Nanobody design against a CheW-like domain from Nitrospirota

A tryptophan on a strand of the target is the landmark of this site, with the isoleucine and valine of a short helix nearby and an extended N-terminal segment alongside. The target is a CheW-like domain-containing protein from unclassified Nitrospirota, and the binder is a 122-residue nanobody. All structures and binding outcomes here are computed, with no experiment behind them.

Target sequence: MAESTFVQDAPAAEEASLGFCTFQIGGEFYGLDIVLVQEVIRSQKVFPVPTTPPYVLGVINLRGTIIPIVDIKRVLMQTPWRETPDTRLLILQQDQTLVGWAVDAVGDIAWLPVSRVEPFQTRRDEPGFKYVDRIGKVSEQTALALVDGPRLIADLRIRG

Starting nanobody: QVQLVETGGGLVQAGGSLRLSCAASGNTSNIFAMGWYRQAPGKQRELVAAILNTGWKFYADSVQGRFTISRDNAKNAVYLQMNSLTPEDTAVYFCNAAVQAPGNSTILLSYWGQGTQVTVSS

Predicted starting complex, target first:
């Protein structure tokens, strides 16, 4: 059973909010704009494809559609991903591009007022940090690193 | 811009079932998600279940396996089937819709129903 990792207030009437699918990679919590998520599925056998970039684990056949699966841990943390029983595939769509991200776990949806989402820039040039462009303040003590999904999907599709 | 009307609350014995309904009217073409929150006396309103326009469903841990959310797109309605009820489920249940804002589809505006009381007696 999924367990909620965040406590959050209900949004006020007509409050402008952003929704995030929360997920874990390497023990760290991230958020992705929920509007990009088509579905979340349990891990399936991924069929490797020769000559793809190292971050492509392979493809799956989801109800007749061939979808590439990305090792998002390798992209964000430069550490090879390892499948576990909690592994989930986030099936994402940006325009005409369908892609799956393999993640360590999927949490609840975080609904945050726009005022709790702030730009994030790090002065360190660590490879994965360019894709975290915002921080979501879930509570006074808890913040969520927010992934620039459209940029990441576009960068990986171009190289793949 | 969206109006939500809940029905189906009431009094039920522990172990019983109820089915909540929520009908949406107004400008319903931009609804991204609909769902149910609940608020018990002295507590904050908490998410119970939600269904996205993609059909993807989410449940609070405390109701997983006992509650089922569903949608009827033809009627612009969502339902919450609540089984195996316990006194801890006693609350006012509110329907919510998250509507994509004009000009920026990643921004969602919340709309609420009036709430319907669910009381589970021991």
């Amino acid at each position: 059973m999924a367990e909620s990792t965040f406590v959050q207030d209900a949004p006020a009437a007509e409050e402008a909010s952003l929704g995030f699918c929360t997920f874990q990679i390497g023990g760290e919590f991230y958020g992705l704009d929920i509007v990009l998520v088509q579905e979340v599925i349990r891990s399936q056998k991924v069929f490797p494809v020769p000559t793809t970039p190292p971050y492509v684990l392979g493809v799956i056949n989801l109800r007749g559609t061939i979808i590439p699966i990305v090792d998002i841990k390798r992209v964000l943390m430069q550490t090879p991903w390892r499948e576990t029983p909690d592994t989930r595939l986030l099936i994402l769509q940006q325009d005409q591009t369908l892609v799956g991200w393999a993640v360590d776990a999927v949490g609840d949806i975080a609904w945050l007022p726009v005022s709790r989402v702030e730009p994030f820039q790090t002065r360190r040039d660590e490879p994965g940090f360019k894709y975290v462009d915002r921080i979501g303040k879930v509570s006074e003590q808890t913040a969520l690193a927010l992934v620039d999904g459209p940029r990441l999907i576009a960068d990986l599709r171009i190289r793949g | 811009q969206v109006q939500l009307v809940e029905t189906g609350g009431g009094l039920v014995q522990a172990g019983g079932s109820l089915r909540l309904s929520c009908a949406a009217s107004g400008n319903t073409s931009n609804i991204f998600a609909m769902g149910w929150y609940r608020q018990a006396p002295g507590k904050q309103r908490e998410l119970v279940a939600a269904i996205l326009n993609t059909g993807w469903k989410f449940y609070a841990d405390s109701v997983q396996g006992r509650f089922t959310i569903s949608r009827d797109n033809a009627k612009n309605a969502v339902y919450l089937q609540m089984n195996s009820l316990t006194p801890e489920d006693t609350a006012v249940y509110f329907c919510n819709a998250a509507v994509q804002a004009p000009g920026n589809s990643t921004i969602l505006l919340s709309y609420w129903g009036q709430g319907t009381q669910v009381t589970v007696s021991s």

Numbering runs sequentially along each chain and follows no antibody scheme. At the start, the binder's Phe32 in CDR1 rests against target Ile34, Val35 and the landmark Trp111. CDR2 covers target Ile34 to Val40 and Ile109, while CDR3 and the framework follow the N-terminal segment from Ala10 to Leu18. Each step makes one replacement in the template, meaning the best design so far, which changes only when a variant outperforms it.

Variant Phe58→Leu behaves as a compromised binder in the prediction. This CDR2 residue touches target Ile109 with either side chain, but the nanobody shifts, and its framework residues Tyr37 and Arg45 lose their contacts in the target's Ala10–Pro11 stretch. The cost may lie in that shift more than in the local contact.

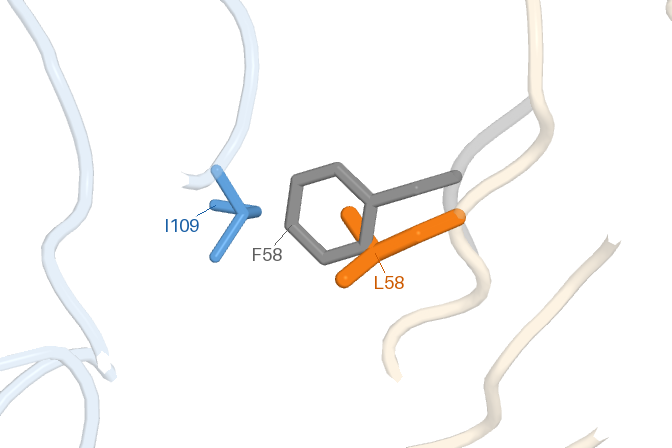
Phe58→Leu beside target Ile109, with the old side chain in gray, the new one in orange and target residues in blue. Only one of the repeated predictions is pictured each time, with dashes for its possible hydrogen bonds; the text counts only contacts that most of the models share.

The Leu52→Val substitution greatly reduces predicted affinity for the target. Leu52, in CDR2, lies against target Ile34, and with valine no reliable complex emerges. The shorter, branched side chain may fail to reach that hydrophobic partner.

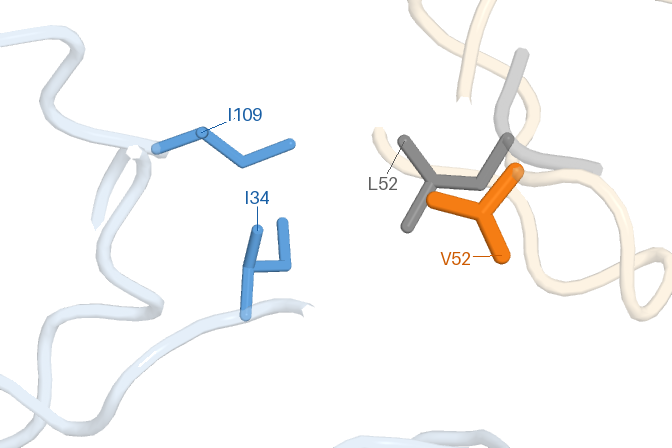
Leu52→Val with target Ile34 and Ile109.

In the Leu108→Thr variant, the modelled bond with the target is far weaker than in the template. Leu108, in CDR3, pairs its backbone with that of target Ser17 and leans its side chain on Trp111. The threonine variant has no dependable binding position, which suggests that a small polar side chain is a poor match for the indole ring.

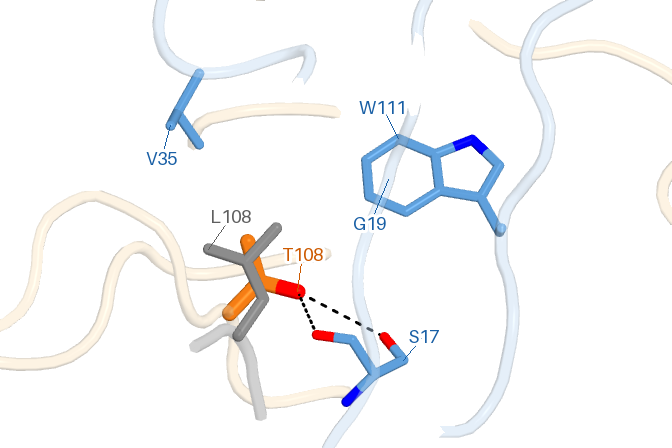
Leu108→Thr with target Ser17, Gly19, Val35 and Trp111.

Next to the template, the Tyr111→Lys variant is expected to bind the target about equally well. At this CDR3 position, lysine keeps tyrosine's contact with target Glu14 and adds a salt bridge to it. An ion pair on a probably exposed loop may gain little over hydration by water, and the tyrosine stays.

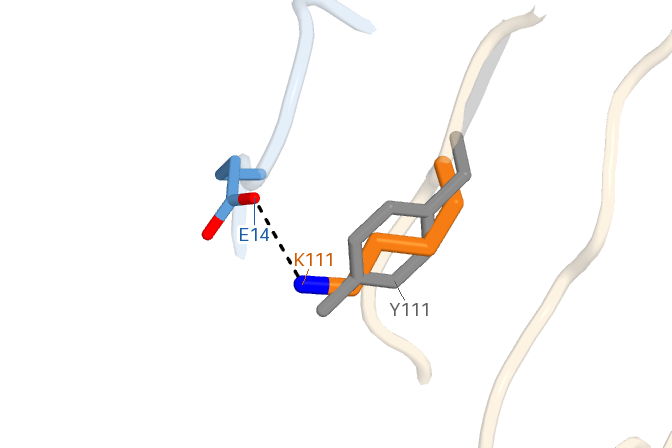
Tyr111→Lys beside target Glu14.

Variant Ala98→Lys behaves as a greatly improved binder in the model. Alanine at this CDR3 position has no consistent partner, whereas lysine reaches target Trp111. Its methylene chain can lie along an indole, and its positive charge suits an aromatic face, so both may contribute. Binder Leu108 also gains a further hydrogen bond to target Ser17, while Tyr37 and Arg45 let go of the Ala10–Pro11 stretch, so those framework contacts appear dispensable here. This variant becomes the template.

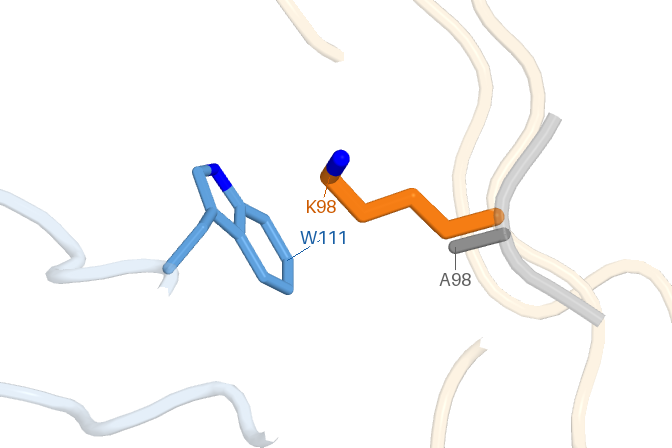
Ala98→Lys beside target Trp111.

The Leu108→Phe substitution enhances predicted affinity for the target. Phenylalanine keeps the backbone pairing with target Ser17, though not the extra hydrogen bond, and extends from Trp111 to Leu18, Ile34 and Val35. The larger ring seems to fill this hydrophobic patch more completely. CDR2 adjusts too: Thr54 bonds to the backbone of target Gln38, Trp56 exchanges target Cys21 for Glu39 and Ile109, and Leu52 loses touch with Ile109 and Trp111. The template now carries Ala98→Lys/Leu108→Phe.

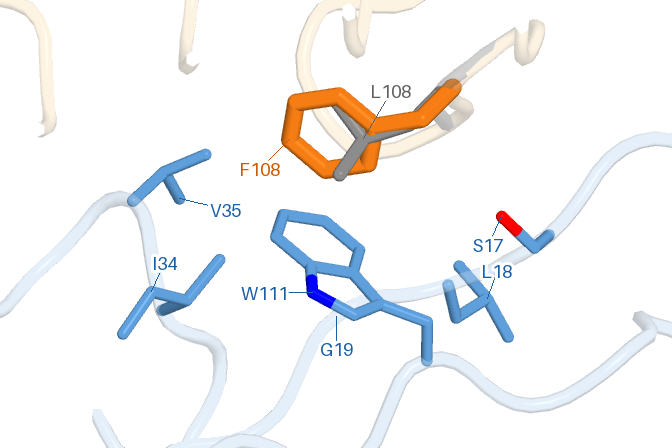
Leu108→Phe among target Ser17, Leu18, Ile34, Val35 and Trp111.

In the Trp56→Arg variant, the computed bond with the target is weaker than in the template. Tryptophan in CDR2 spans target Ile34, Val37, Glu39, Val40 and Ile109, of which arginine keeps only Val40. Binder Thr54 also comes away from target Gln38, and new contacts from binder Ala33 and Leu52 do not make up the difference. A charged group is probably ill suited to this largely nonpolar surface.

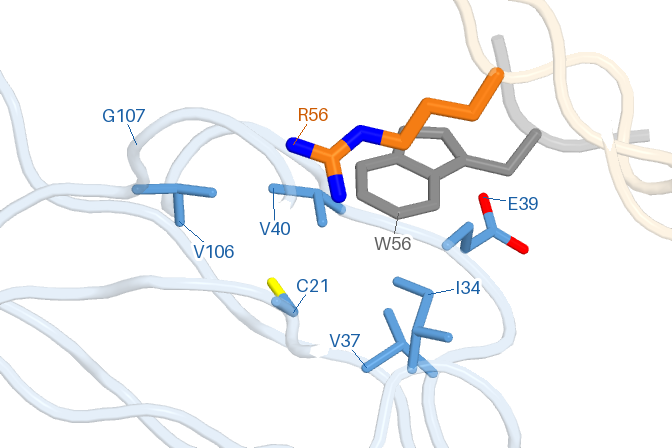
Trp56→Arg with target Cys21, Ile34, Val37, Glu39 and Val40.

Next to the template, the Ser110→Thr variant is predicted to bind about equally well. Both residues sit against target Glu14 from CDR3, and the added methyl group finds no new partner. Serine is retained.

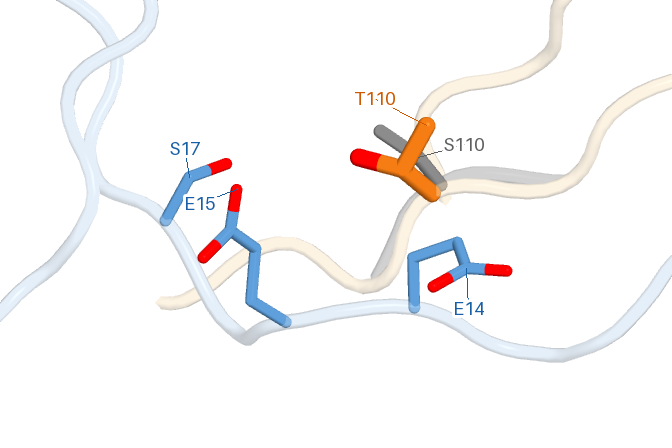
Ser110→Thr with target Glu14, Glu15 and Ser17.

Variant Thr106→Arg behaves in the model as a binder roughly equivalent to the template. Threonine in CDR3 only grazes target Ser17, Leu18 and Val35. Arginine forms a salt bridge with target Asp33 but also approaches the positive Arg134, so attraction and repulsion may cancel. The template is unchanged.

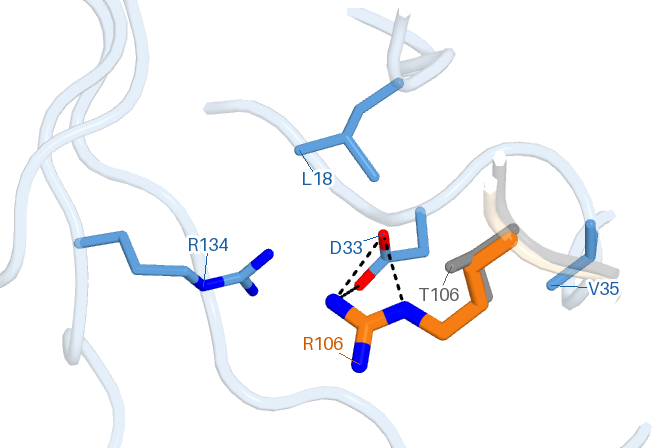
Thr106→Arg with target Leu18, Asp33, Val35 and Arg134.

The Phe108→Glu substitution sharply reduces predicted affinity for the target. In place of the ring that joins target Leu18, Ile34, Val35 and Trp111, glutamate yields no trustworthy complex. Burying a carboxylate there would be costly, and the results with threonine, leucine and phenylalanine likewise point to a need for hydrophobic bulk.

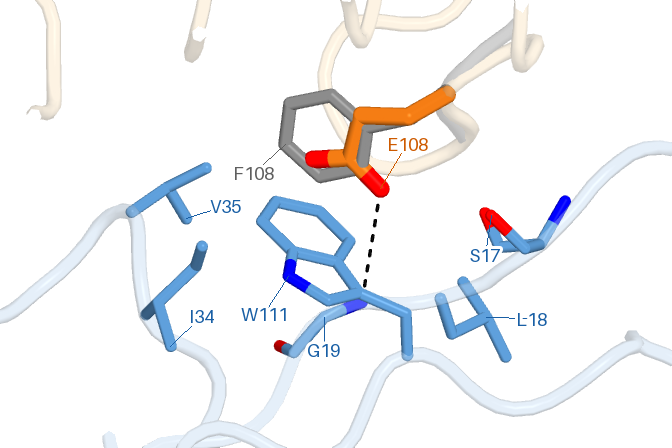
Phe108→Glu among target Ser17, Leu18, Ile34, Val35 and Trp111.

In the Trp56→Met variant, the modelled bond with the target is about as strong as in the template. Methionine keeps only target Val37 and Glu39 from tryptophan's footprint, and binder Leu52 picks up target Ile109. Binder Thr54 leaves target Gln38, as it does with arginine, so that loss alone is unlikely to explain the arginine result. Nonpolar character seems to matter more at position 56 than the ring itself. Tryptophan stays.

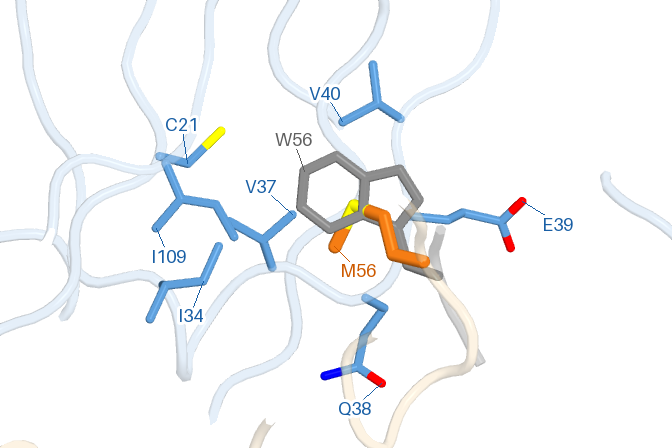
Trp56→Met with target Ile34, Val37, Glu39, Val40 and Ile109.

Next to the template, the Lys98→Leu variant is predicted to bind far worse. Leucine still touches target Trp111, so contact alone is evidently insufficient, and lysine's length or charge may be what counts. In CDR2, Thr54 loses its hydrogen bond to target Gln38 and Trp56 withdraws from Glu39 and Ile109. New contacts of binder Leu52 with Ile109 and binder Phe108 with Ser17 do not compensate.

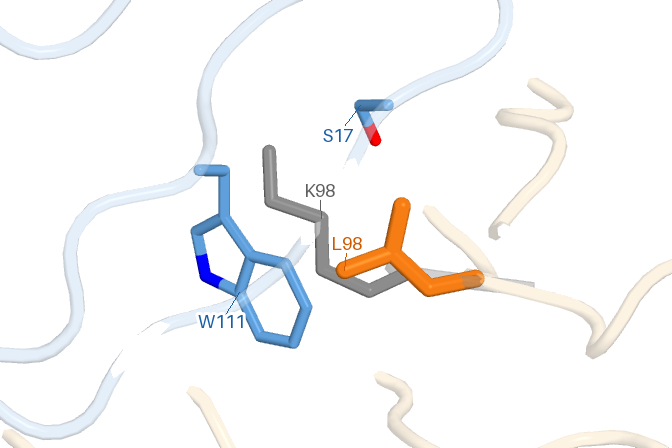
Lys98→Leu with target Ser17 and Trp111.

Variant Thr106→Leu behaves as a binder on a par with the template in the prediction. Leucine turns threonine's glancing contacts into firmer ones with target Asp33 and Val35. Since neither this nor arginine helps, the position probably lies at the rim of the interface, and threonine remains.

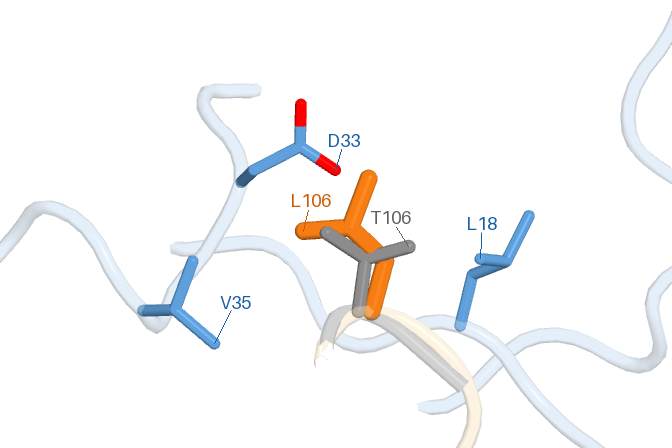
Thr106→Leu with target Leu18, Asp33 and Val35.

The Phe58→Asp substitution is about neutral with respect to predicted affinity. Phenylalanine lies against target Asp108 and Ile109. Aspartate keeps the Ile109 contact and hydrogen-bonds to its backbone, perhaps offsetting the like charge of Asp108 nearby, and binder Leu52 also reaches Ile109. Leucine, tried on the starting design, could offer no such side-chain bond, although the different templates limit the comparison. Phenylalanine is kept.

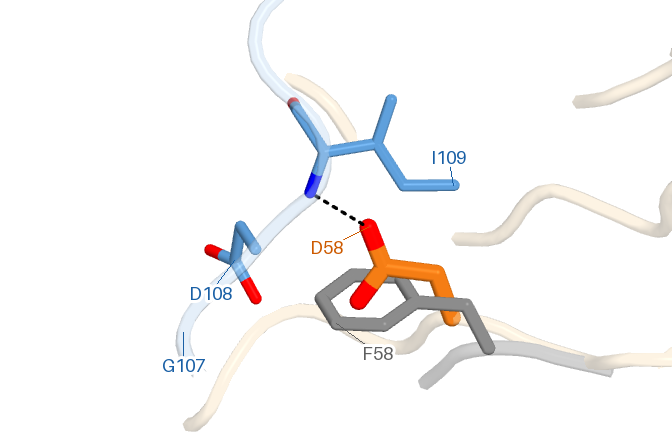
Phe58→Asp with target Gly107, Asp108 and Ile109.

In the Ser105→Arg variant, the computed bond with the target is about as strong as in the template. Either side chain at this CDR3 position merely brushes target Val35 and presumably faces mostly solvent. The replacement is not carried forward.

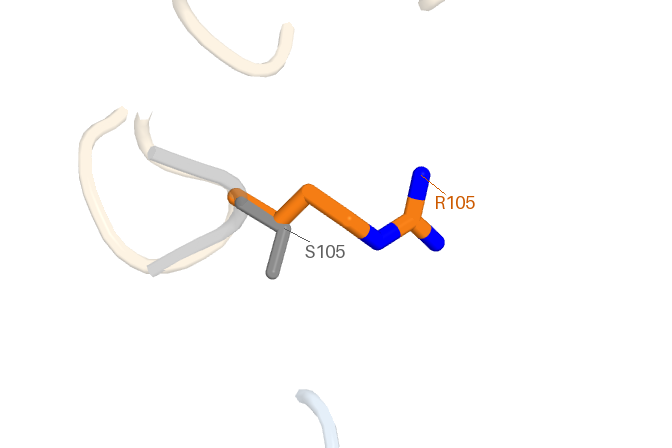
Ser105→Arg, with no target residue close enough to be drawn.

Next to the template, the Ile107→Val variant is expected to bind about equally well. Isoleucine in CDR3 rests on target Leu18, while the shorter valine only skims Ala16, Ser17 and Leu18. That side-chain contact apparently contributes little, and the template stands.

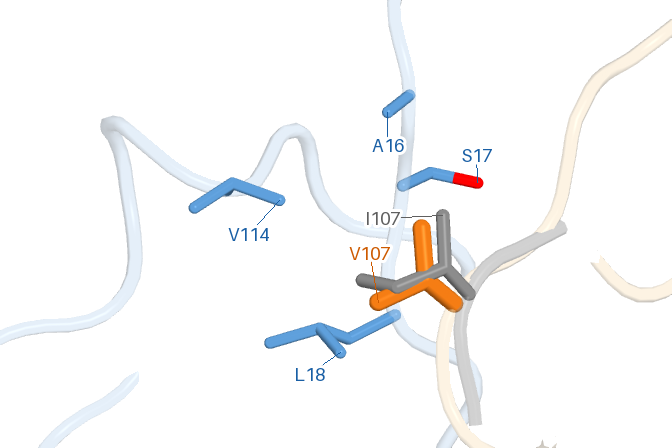
Ile107→Val with target Ala16, Ser17, Leu18 and Val114.

Variant Leu52→His behaves as a severely compromised binder in the model. Histidine makes only marginal contact with target Ile34, where leucine sits firmly. Elsewhere, binder Phe108 loses target Leu18 and binder Trp112 loses its hydrogen bond to Glu14, although binder Ile107 gains Ala16. Together with the valine result, this suggests that position 52 needs both leucine's reach and its nonpolar shape.

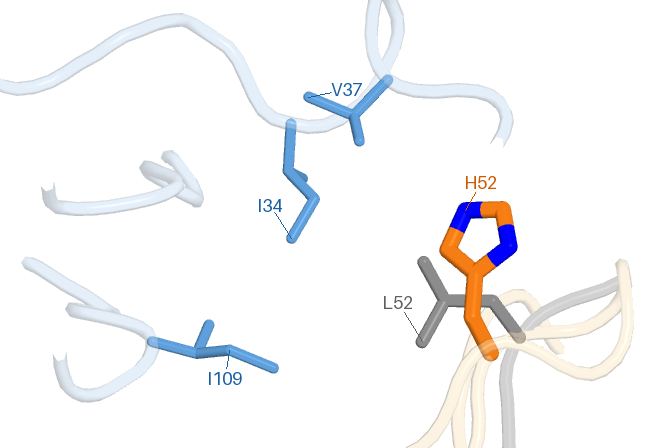
Leu52→His with target Ile34, Val37 and Ile109.

The best design overall is Ala98→Lys/Leu108→Phe, which has a confidently modelled interface and is predicted to bind far better than the starting nanobody.

Final nanobody: QVQLVETGGGLVQAGGSLRLSCAASGNTSNIFAMGWYRQAPGKQRELVAAILNTGWKFYADSVQGRFTISRDNAKNAVYLQMNSLTPEDTAVYFCNAKVQAPGNSTIFLSYWGQGTQVTVSS

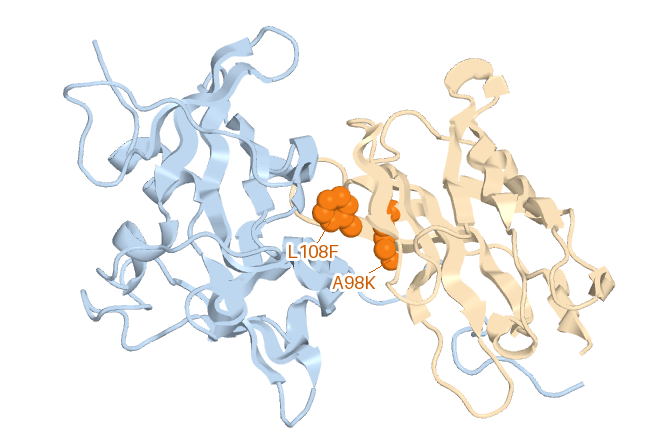
The final complex, with the target in pale blue, the binder in pale orange and the Ala98→Lys/Leu108→Phe side chains as orange spheres.

The predictions favor a binder that gathers around target Trp111, Ile34 and Val35. They favor lysine at binder position 98 against the indole, and a large hydrophobic residue at 108, with phenylalanine the best of those tried and its backbone paired with target Ser17. Binder Phe32 shares this patch but is untested. In CDR2, they favor leucine at 52 against target Ile34 and a sizeable nonpolar side chain at 56, either tryptophan or methionine. Position 58 accepts phenylalanine or aspartate beside target Ile109.

Binder positions 105, 106, 107, 110 and 111 tolerate the replacements tried, and salt bridges to target Glu14 or Asp33 bring no clear predicted gain. The predictions argue most strongly against small polar or acidic residues at 108, valine or histidine at 52 and leucine at 98, and less strongly against arginine at 56 and leucine at 58.